# Minibinder changes against a TIGR00266 family protein

Target, a TIGR00266 family protein: MVDYEIQGTDVQYLRAVLGSGESVYVEPGHLIYKDRQSRLDVRAGGLKGMISHMLGGSAVFLLKVDGPGEVASAGFLPGKIHRIDLRGGGIIAEFNAFLCMDSGIQYSTKFAGIWQGLLGGEGLFLEHFSGTGSIFLHGHGQVIERDLGAGDEISVELSHVLAFDDTVQYNVERIGGLRTMILGGLEGEGLFFAHMRGPGRVWIHSISLFQLAAKLMVRQ

Starting binder: SNPDGSESVYFPFMGMRFLLIKDKDGNVTVYKHHFDGSLSLVLKMHEDDDLTVEEFMEILARQ

Backbone model:
């Protein structure tokens, strides 16, 4: 089994130690380092093959790292890494969350075309992970976990949703008349809430990448 | 698959969002999907072009 270690307190990174014959999938843009002897498994078939696999819905954009050796990864912003152990179940995560997973976990892009319209064209892609093993997500700021019982509900501002168990039911509500949208300041987008009902776990970032990026882009 | 025989996929890369479209003739177009919902052209190629995976990733990373 891969030996995982989350390092740090408020600004974290993930360290994975692989034995021979062990492998993990890592988000390519989040790789920090690997031991030299650890191999990157580049897909055969070149770019043409990679495009075909992407179009077929496979996890071709994930970097497979083969042991033996150590590999480290982290998200782009200060934040915490959250480990989720799957035992034949699944989770749905926002597309910026994925960091690393055991090779036995299956990945599929949950297409969010309908959500794209609700978010005023920005879109919200959701990724579905299922199977048995560990998956690691990067949350911005703190990661808040709520364990909902059957019939329990929480309303989360949409851009703060990190992930949830695929047993969690949800609907998205746009909140705002014209005045609320103007004061919201996000190009008239309004506010969106995910109303989530258990049973299952919900994970929430305390910092929204979308809101942070919007504030930084206002300078010009 | 789309009605015109093309295929498309949205995918994340390095905190960005991209849309890749391949038509029935093997022409590939990639757009960056901005926060405001707009698309900007990143790349046009043919699937048989000799562009490497590393070169492709580097083009996306510079967006």
């Amino acid at each position: 089994m891969v030996d995982y270690e989350i390092q740090g307190t408020d600004v974290q990174y993930l360290r994975a130690v692989l034995g021979s014959g062990e492998s993990v999938y890592v988000e390519p843009g989040h790789l920090i380092y690997k031991d030299r002897q650890s191999r990157l498994d580049v897909r055969a078939g070149g770019l043409k093959g990679m495009i075909s696999h992407m179009l077929g819905g496979s996890a071709v954009f994930l970097l497979k790292v083969d042991g033996p050796g150590e590999v480290a990864s982290a998200g782009f912003l200060p934040g915490k890494i959250h480990r989720i152990d799957l035992r034949g179940g699944g989770i749905i995560a926002e597309f910026n969350a994925f960091l690393c997973m055991d090779s036995g976990i299956q990945y599929s892009t949950k297409f969010a075309g309908i959500w794209q319209g609700l978010l005023g064209g920005e879109g919200l892609f959701l990724e579905h992970f299922s199977g048995t093993g560990s998956i690691f997500l990067h949350g911005h700021g703190q990661v808040i976990e709520r364990d909902l019982g059957a019939g329990d509900e929480i309303s989360v501002e949409l851009s703060h949703v990190l992930a949830f168990d695929d047993t969690v039911q949800y609907n998205v509500e746009r909140i705002g008349g014209l005045r609320t949208m103007i004061l919201g300041g996000l190009e008239g987008e309004g506010l969106f809430f995910a109303h989530m009902r258990g049973p299952g776990r919900v994970w929430i970032h305390s910092i929204s990448l979308f809101q942070l990026a919007a504030k930084l882009m206002v300078r010009q | 698959s789309n009605p015109d025989g093309s295929e498309s996929v949205y995918f994340p890369f390095m905190g960005m969002r991209f849309l890749l479209i391949k038509d029935k003739d093997g022409n590939v177009t990639v757009y960056k999907h901005h926060f405001d919902g707009s698309l900007s052209l990143v790349l046009k190629m043919h699937e048989d072009d000799d562009l490497t995976v590393e070169e492709f990733m580097e083009i996306l990373a510079r967006q």

Every structure and every shift in binding described here is a computed prediction, not a measurement.

1. Y10→W and L20→F enlarge two strand residues of the starting binder, the first parent. Y10 rests against target F125, and L20 against target I51 and L55. With both changes, the binder is predicted to hold the target less firmly. No reliable bound structure emerges; the added bulk may fit poorly, but neither change can be singled out.

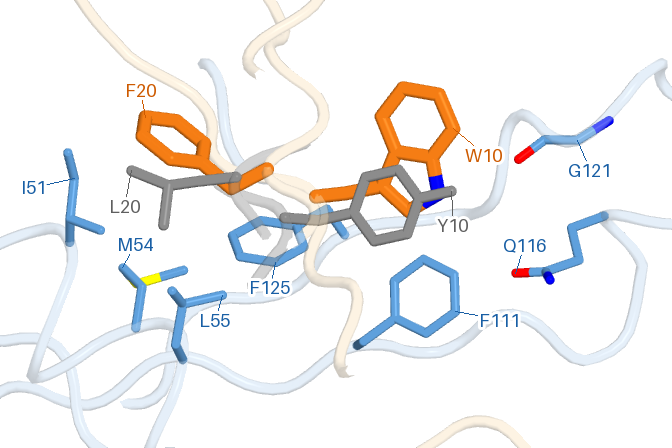
Y10→W and L20→F near target F125, I51 and L55, with old side chains gray, new ones orange and target residues blue. These views use one predicted model apiece and draw its polar contacts as dashes; only those that persist from model to model count as bonds in the text.

2. E7→S in the first strand and L20→V in the second shorten two residues that touch target L55, with L20 also meeting target I51. With these installed, the mutant is expected to be an inferior binder. Its placement is uncertain, though shorter side chains could leave this nonpolar face of the target helix less covered.

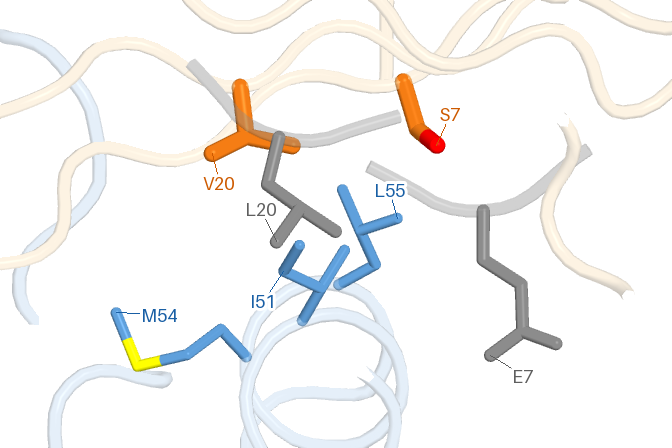
L20→V and E7→S beside target I51, M54 and L55.

3. L20→F, facing target I51 and L55, is paired with L51→E, in a loop that leans on target L47. Provided both are present, the modelled hold loosens. The new contacts are unresolved. A charge beside a target leucine could be costly, as could the larger ring.

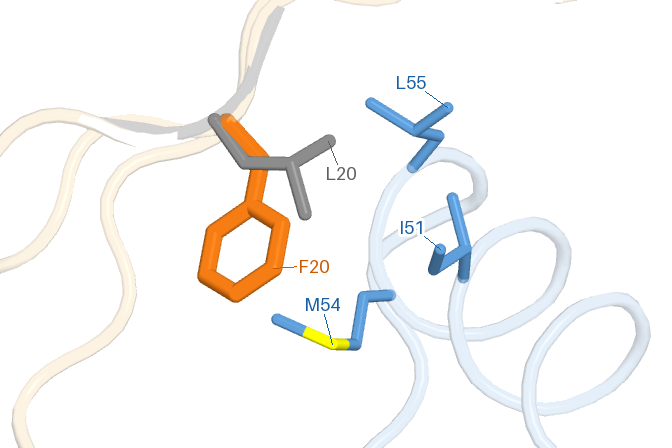
L20→F, overlaid on the parent's pose, with target I51, M54 and L55.

4. R17→K replaces a second-strand arginine that lies against target F95 and F125 and forms a salt bridge with target E122. Grafting it onto the parent leaves the predicted grip about the same. Keeping the positive charge may be enough, but there is no dependable structure to confirm the bridge. The parent keeps R17.

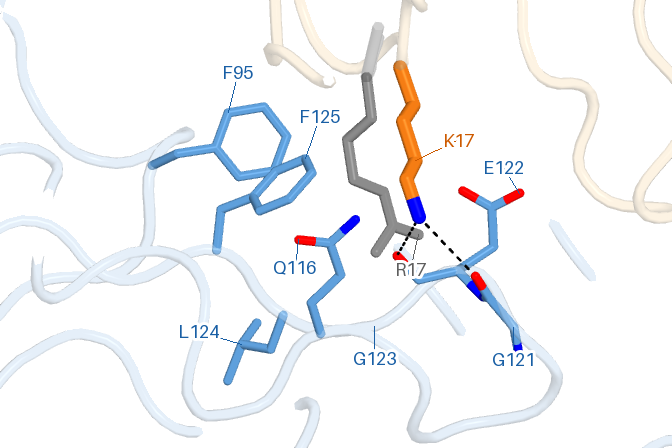
R17→K among target F95, E122 and F125.

5. E7→D shortens the first-strand acid that touches target L55. With this change, the binder holds the target about as firmly in the prediction. The bound arrangement is unclear, but the result suggests that the exact reach of this side chain matters little. E7 stays.

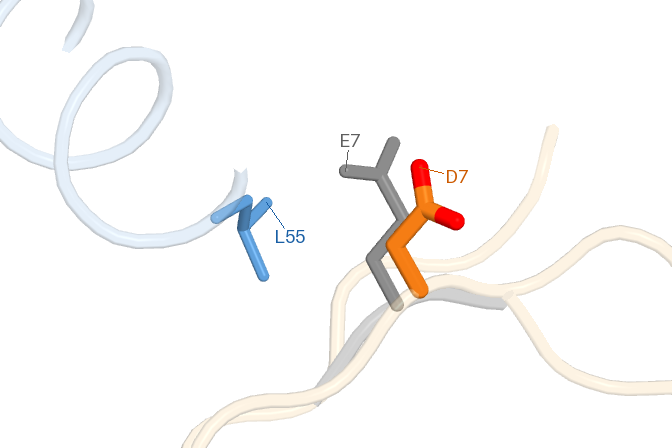
E7→D next to target L55.

6. L60→V alters a residue of the binder's helix that contacts target F61. Once it is installed, the mutant is computed to be a poorer binder, with no clear position on the target. Valine is shorter and less suited to helices than leucine, so it may meet the target's ring less well.

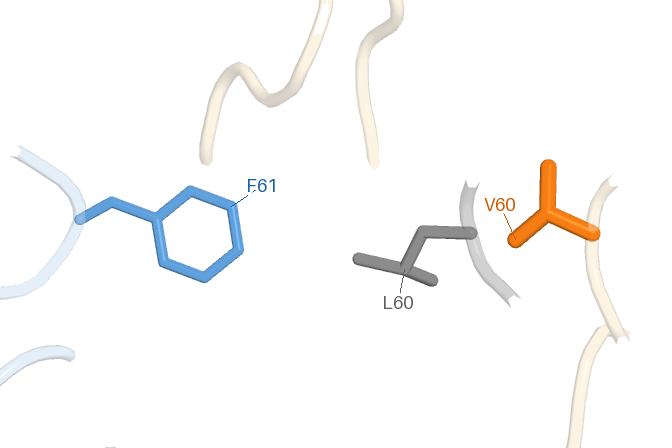
L60→V, superimposed on the parent's pose, beside target F61.

7. F13→Y adds a hydroxyl to a first-strand ring that sits against target P28 and F61. With tyrosine present, the predicted hold stays much as it was. The new ring makes no consistent contact with the target, so the contacts do not explain the even result. F13 is retained.

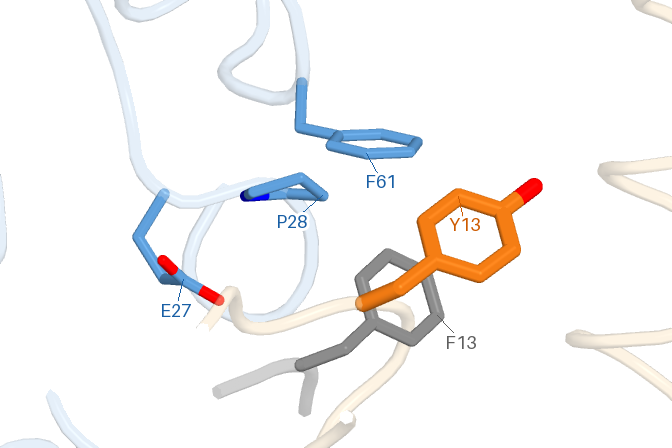
F13→Y near target E27, P28 and F61.

8. L60→W puts a large aromatic group at the helix position touching target F61. Adding it to the parent loosens the computed grip, and no trustworthy complex results. Since both smaller valine and larger tryptophan fall short, leucine's size and shape probably suit this spot.

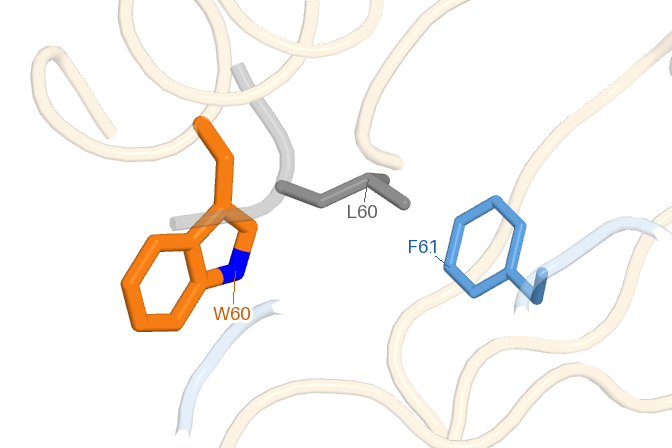
L60→W, laid over the parent's pose, beside target F61.

9. L20→F now comes alone, at the second-strand contact with target I51 and L55. With it, the binder is predicted to hold the target less firmly. The contacts cannot be read reliably, but a rigid ring may fit the target helix less well than leucine. This change could account for the losses in mutants 1 and 3.

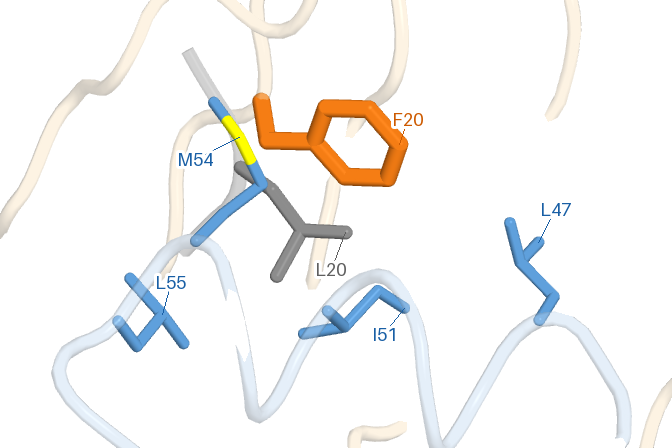
L20→F facing target L47, I51, M54 and L55.

10. F56→V removes a ring from the binder's helix that touches target L47, M50 and F61. With valine installed, the mutant is expected to be a superior binder, and it becomes the parent. V56 keeps the contact with target M50. Binder L20 gains target M54 and binder H33 gains target F125, while binder V53 loses target L47. The smaller side chain may let the surfaces settle together more comfortably.

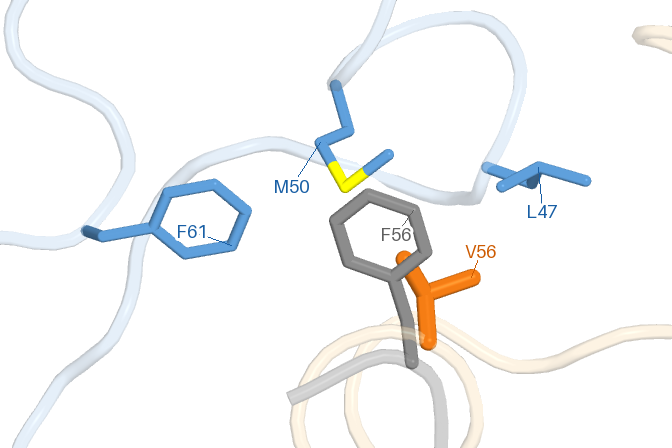
F56→V among target L47, M50 and F61.

11. M45→W enlarges a fourth-strand residue resting on target L47. Provided the tryptophan is present, the predicted hold tightens greatly, and the change joins F56→V in the parent. W45 spans target L47 and I51, and binder V53 picks up target V42, L47 and F61. Binder V28 loses target I51, and binder R17 loses a hydrogen bond to the backbone of target G123. Broader nonpolar coverage probably outweighs those losses.

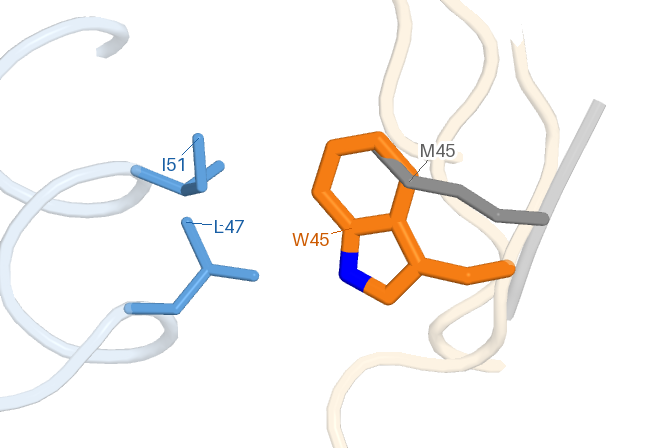
M45→W beside target L47 and I51.

12. G37→P replaces a fourth-strand glycine that only grazes target G120, G121 and E122. Grafting it onto the parent sharply loosens the modelled grip. P37 still brushes target G120 and E122, while binder V53 trades target F61 for G46. These modest shifts hardly explain the loss; proline may forbid a backbone shape that glycine allows.

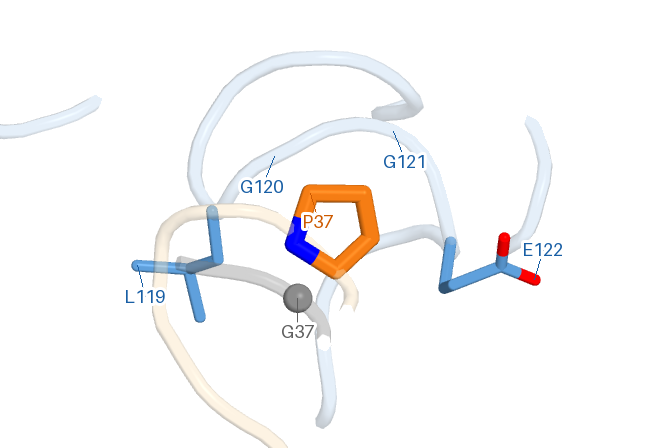
G37→P alongside target L119, G120, G121 and E122.

13. M57→I changes a helix residue lying against target F61. With isoleucine, the binder is predicted to hold the target far less firmly. I57 touches target L40 as well as F61, and binder Y10 gains target Q116. However, binder M14 loses target G29, and binder V53 again exchanges target F61 for G46. Branching close to the backbone may disturb how the helix sits, despite the added contacts.

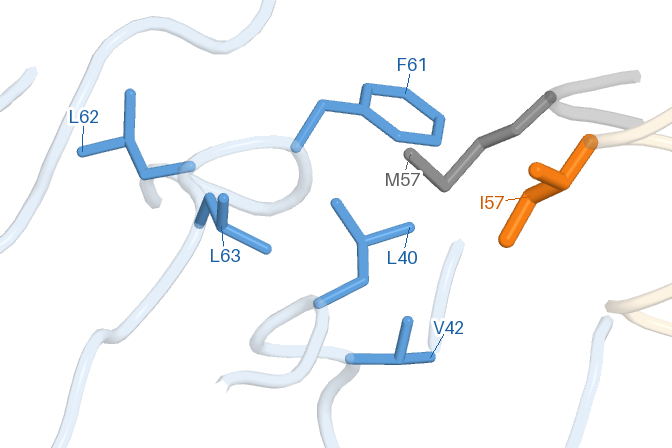
M57→I near target L40, V42 and F61.

14. L20→F returns in the parent carrying V56 and W45, where the leucine touches target I51, M54 and L55. With it installed, the mutant is computed to be a far inferior binder and cannot be placed with confidence. The changes elsewhere apparently make no room for a ring here.

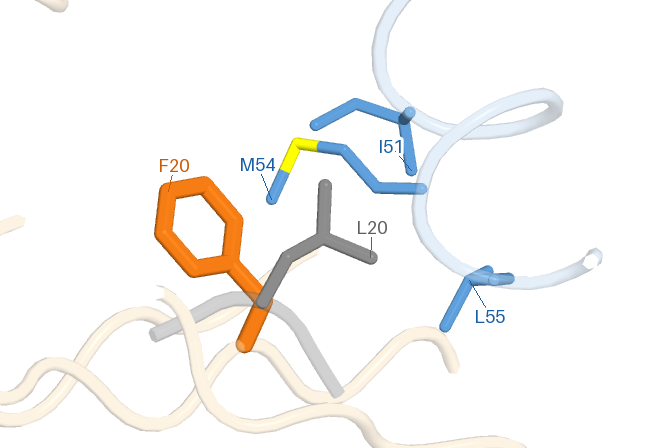
L20→F opposite target I51, M54 and L55.

15. M14→A trims a loop residue that contacts target P28 and G29, and E54→L replaces a helix acid with no lasting target contact. Provided both are present, the expected hold tightens, and both pass into the parent. A14 forms a backbone hydrogen bond with target E27, binder L54 lightly touches target V42, and binder H33 loses target E122. A closer-fitting loop or a less polar helix face could help, but the two effects are not separated.

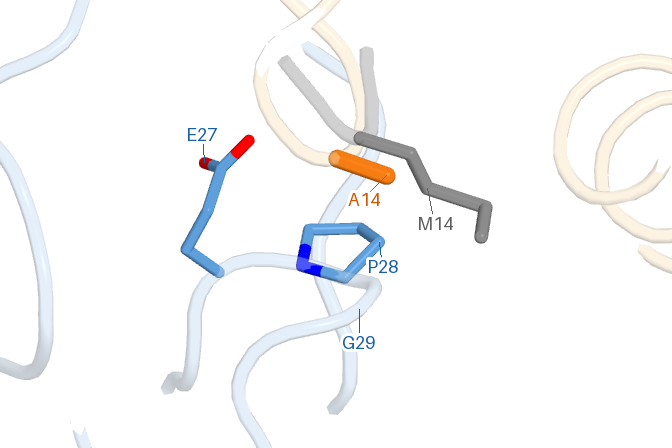
M14→A beside target E27, P28 and G29.

16. V53→F enlarges a helix residue nestled among target V42, L47, M50 and F61. Introducing it into the parent greatly weakens the predicted grip. No convincing bound structure remains, and the likely reason is that a ring overfills a hollow suited to valine.

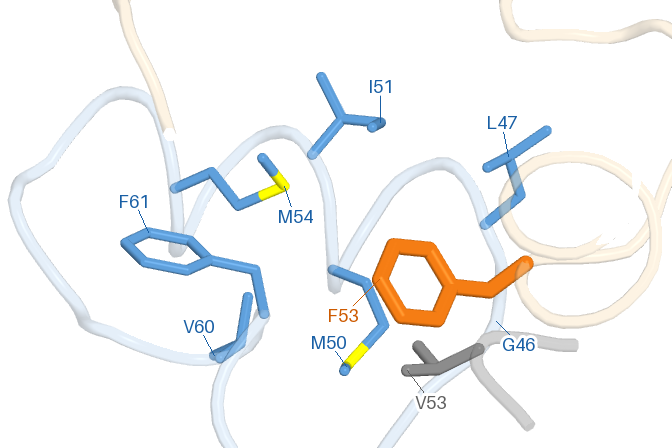
V53→F among target L47, M50 and F61.

17. D36→Y replaces a loop residue that has a backbone hydrogen bond with target E122, while V53→P alters the helix contact with target V42, L47, M50 and F61. With the pair, the binder is modelled as holding the target much less firmly, and its position is uncertain. Proline may distort the helix, or tyrosine may disturb the loop.

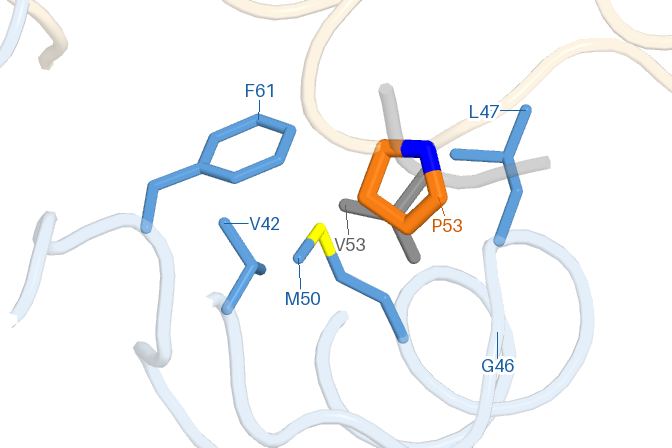
V53→P near target V42, L47, M50 and F61.

18. L20→W enlarges the strand contact with target I51 and L55. It comes with F35→H, at a loop residue that touches target E122, A213 and M217 and has a backbone hydrogen bond with that glutamate. With both installed, the mutant is predicted to be a much poorer binder. Its contacts are undetermined. Tryptophan may fit badly, as phenylalanine seems to, and polar histidine may suit the target's alanine and methionine less well.

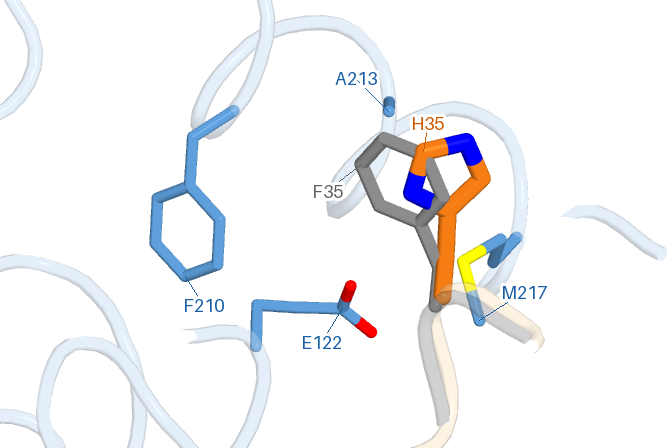
F35→H, placed on the parent's pose, with target E122, F210, A213 and M217.

The best design is mutant 15, which carries M14→A, M45→W, E54→L and F56→V. It is predicted to bind far better than the starting binder, and its interface is modelled with confidence.

Final binder: SNPDGSESVYFPFAGMRFLLIKDKDGNVTVYKHHFDGSLSLVLKWHEDDDLTVLEVMEILARQ

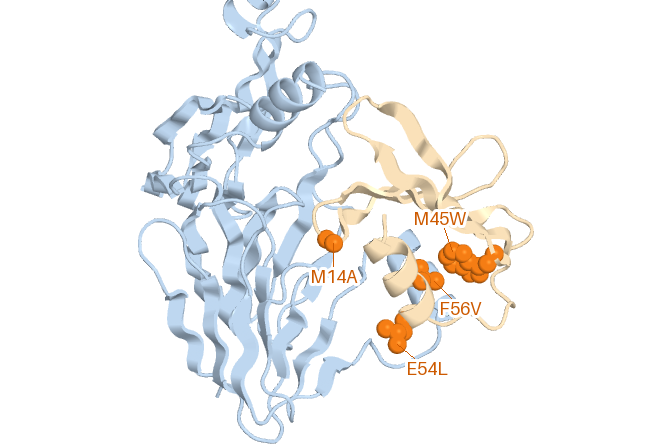
The whole final complex, with the target pale blue, the binder pale orange and side chains that differ from the start as orange spheres.

The predictions favor a well-fitted nonpolar surface over target L47, M50, I51, M54 and L55 and the nearby loop residues V42 and F61. The preferred size depends on position: tryptophan at binder 45 covers target L47 and I51, whereas valine does better than phenylalanine at binder 56, where it finally touches target L47 and F61. Binder L20, V53, M57 and L60 supply further aliphatic contacts, and every mutant that replaces one fares worse.

Around this patch, the favored design keeps aromatic side chains at binder Y10, F11, F13 and F35, although tyrosine is tolerated at 13. It pairs binder R17 with target E122 and binder D48 with target K48; lysine does about as well at 17. Binder A14 makes a backbone hydrogen bond with target E27, as binder F35 and D36 do with target E122. Alanine at 14 and leucine at 54 are supported only as a pair.

On the binder, the predictions argue against aromatic rings at 20 and 53, valine or tryptophan at 60, isoleucine at 57, and proline in place of G37.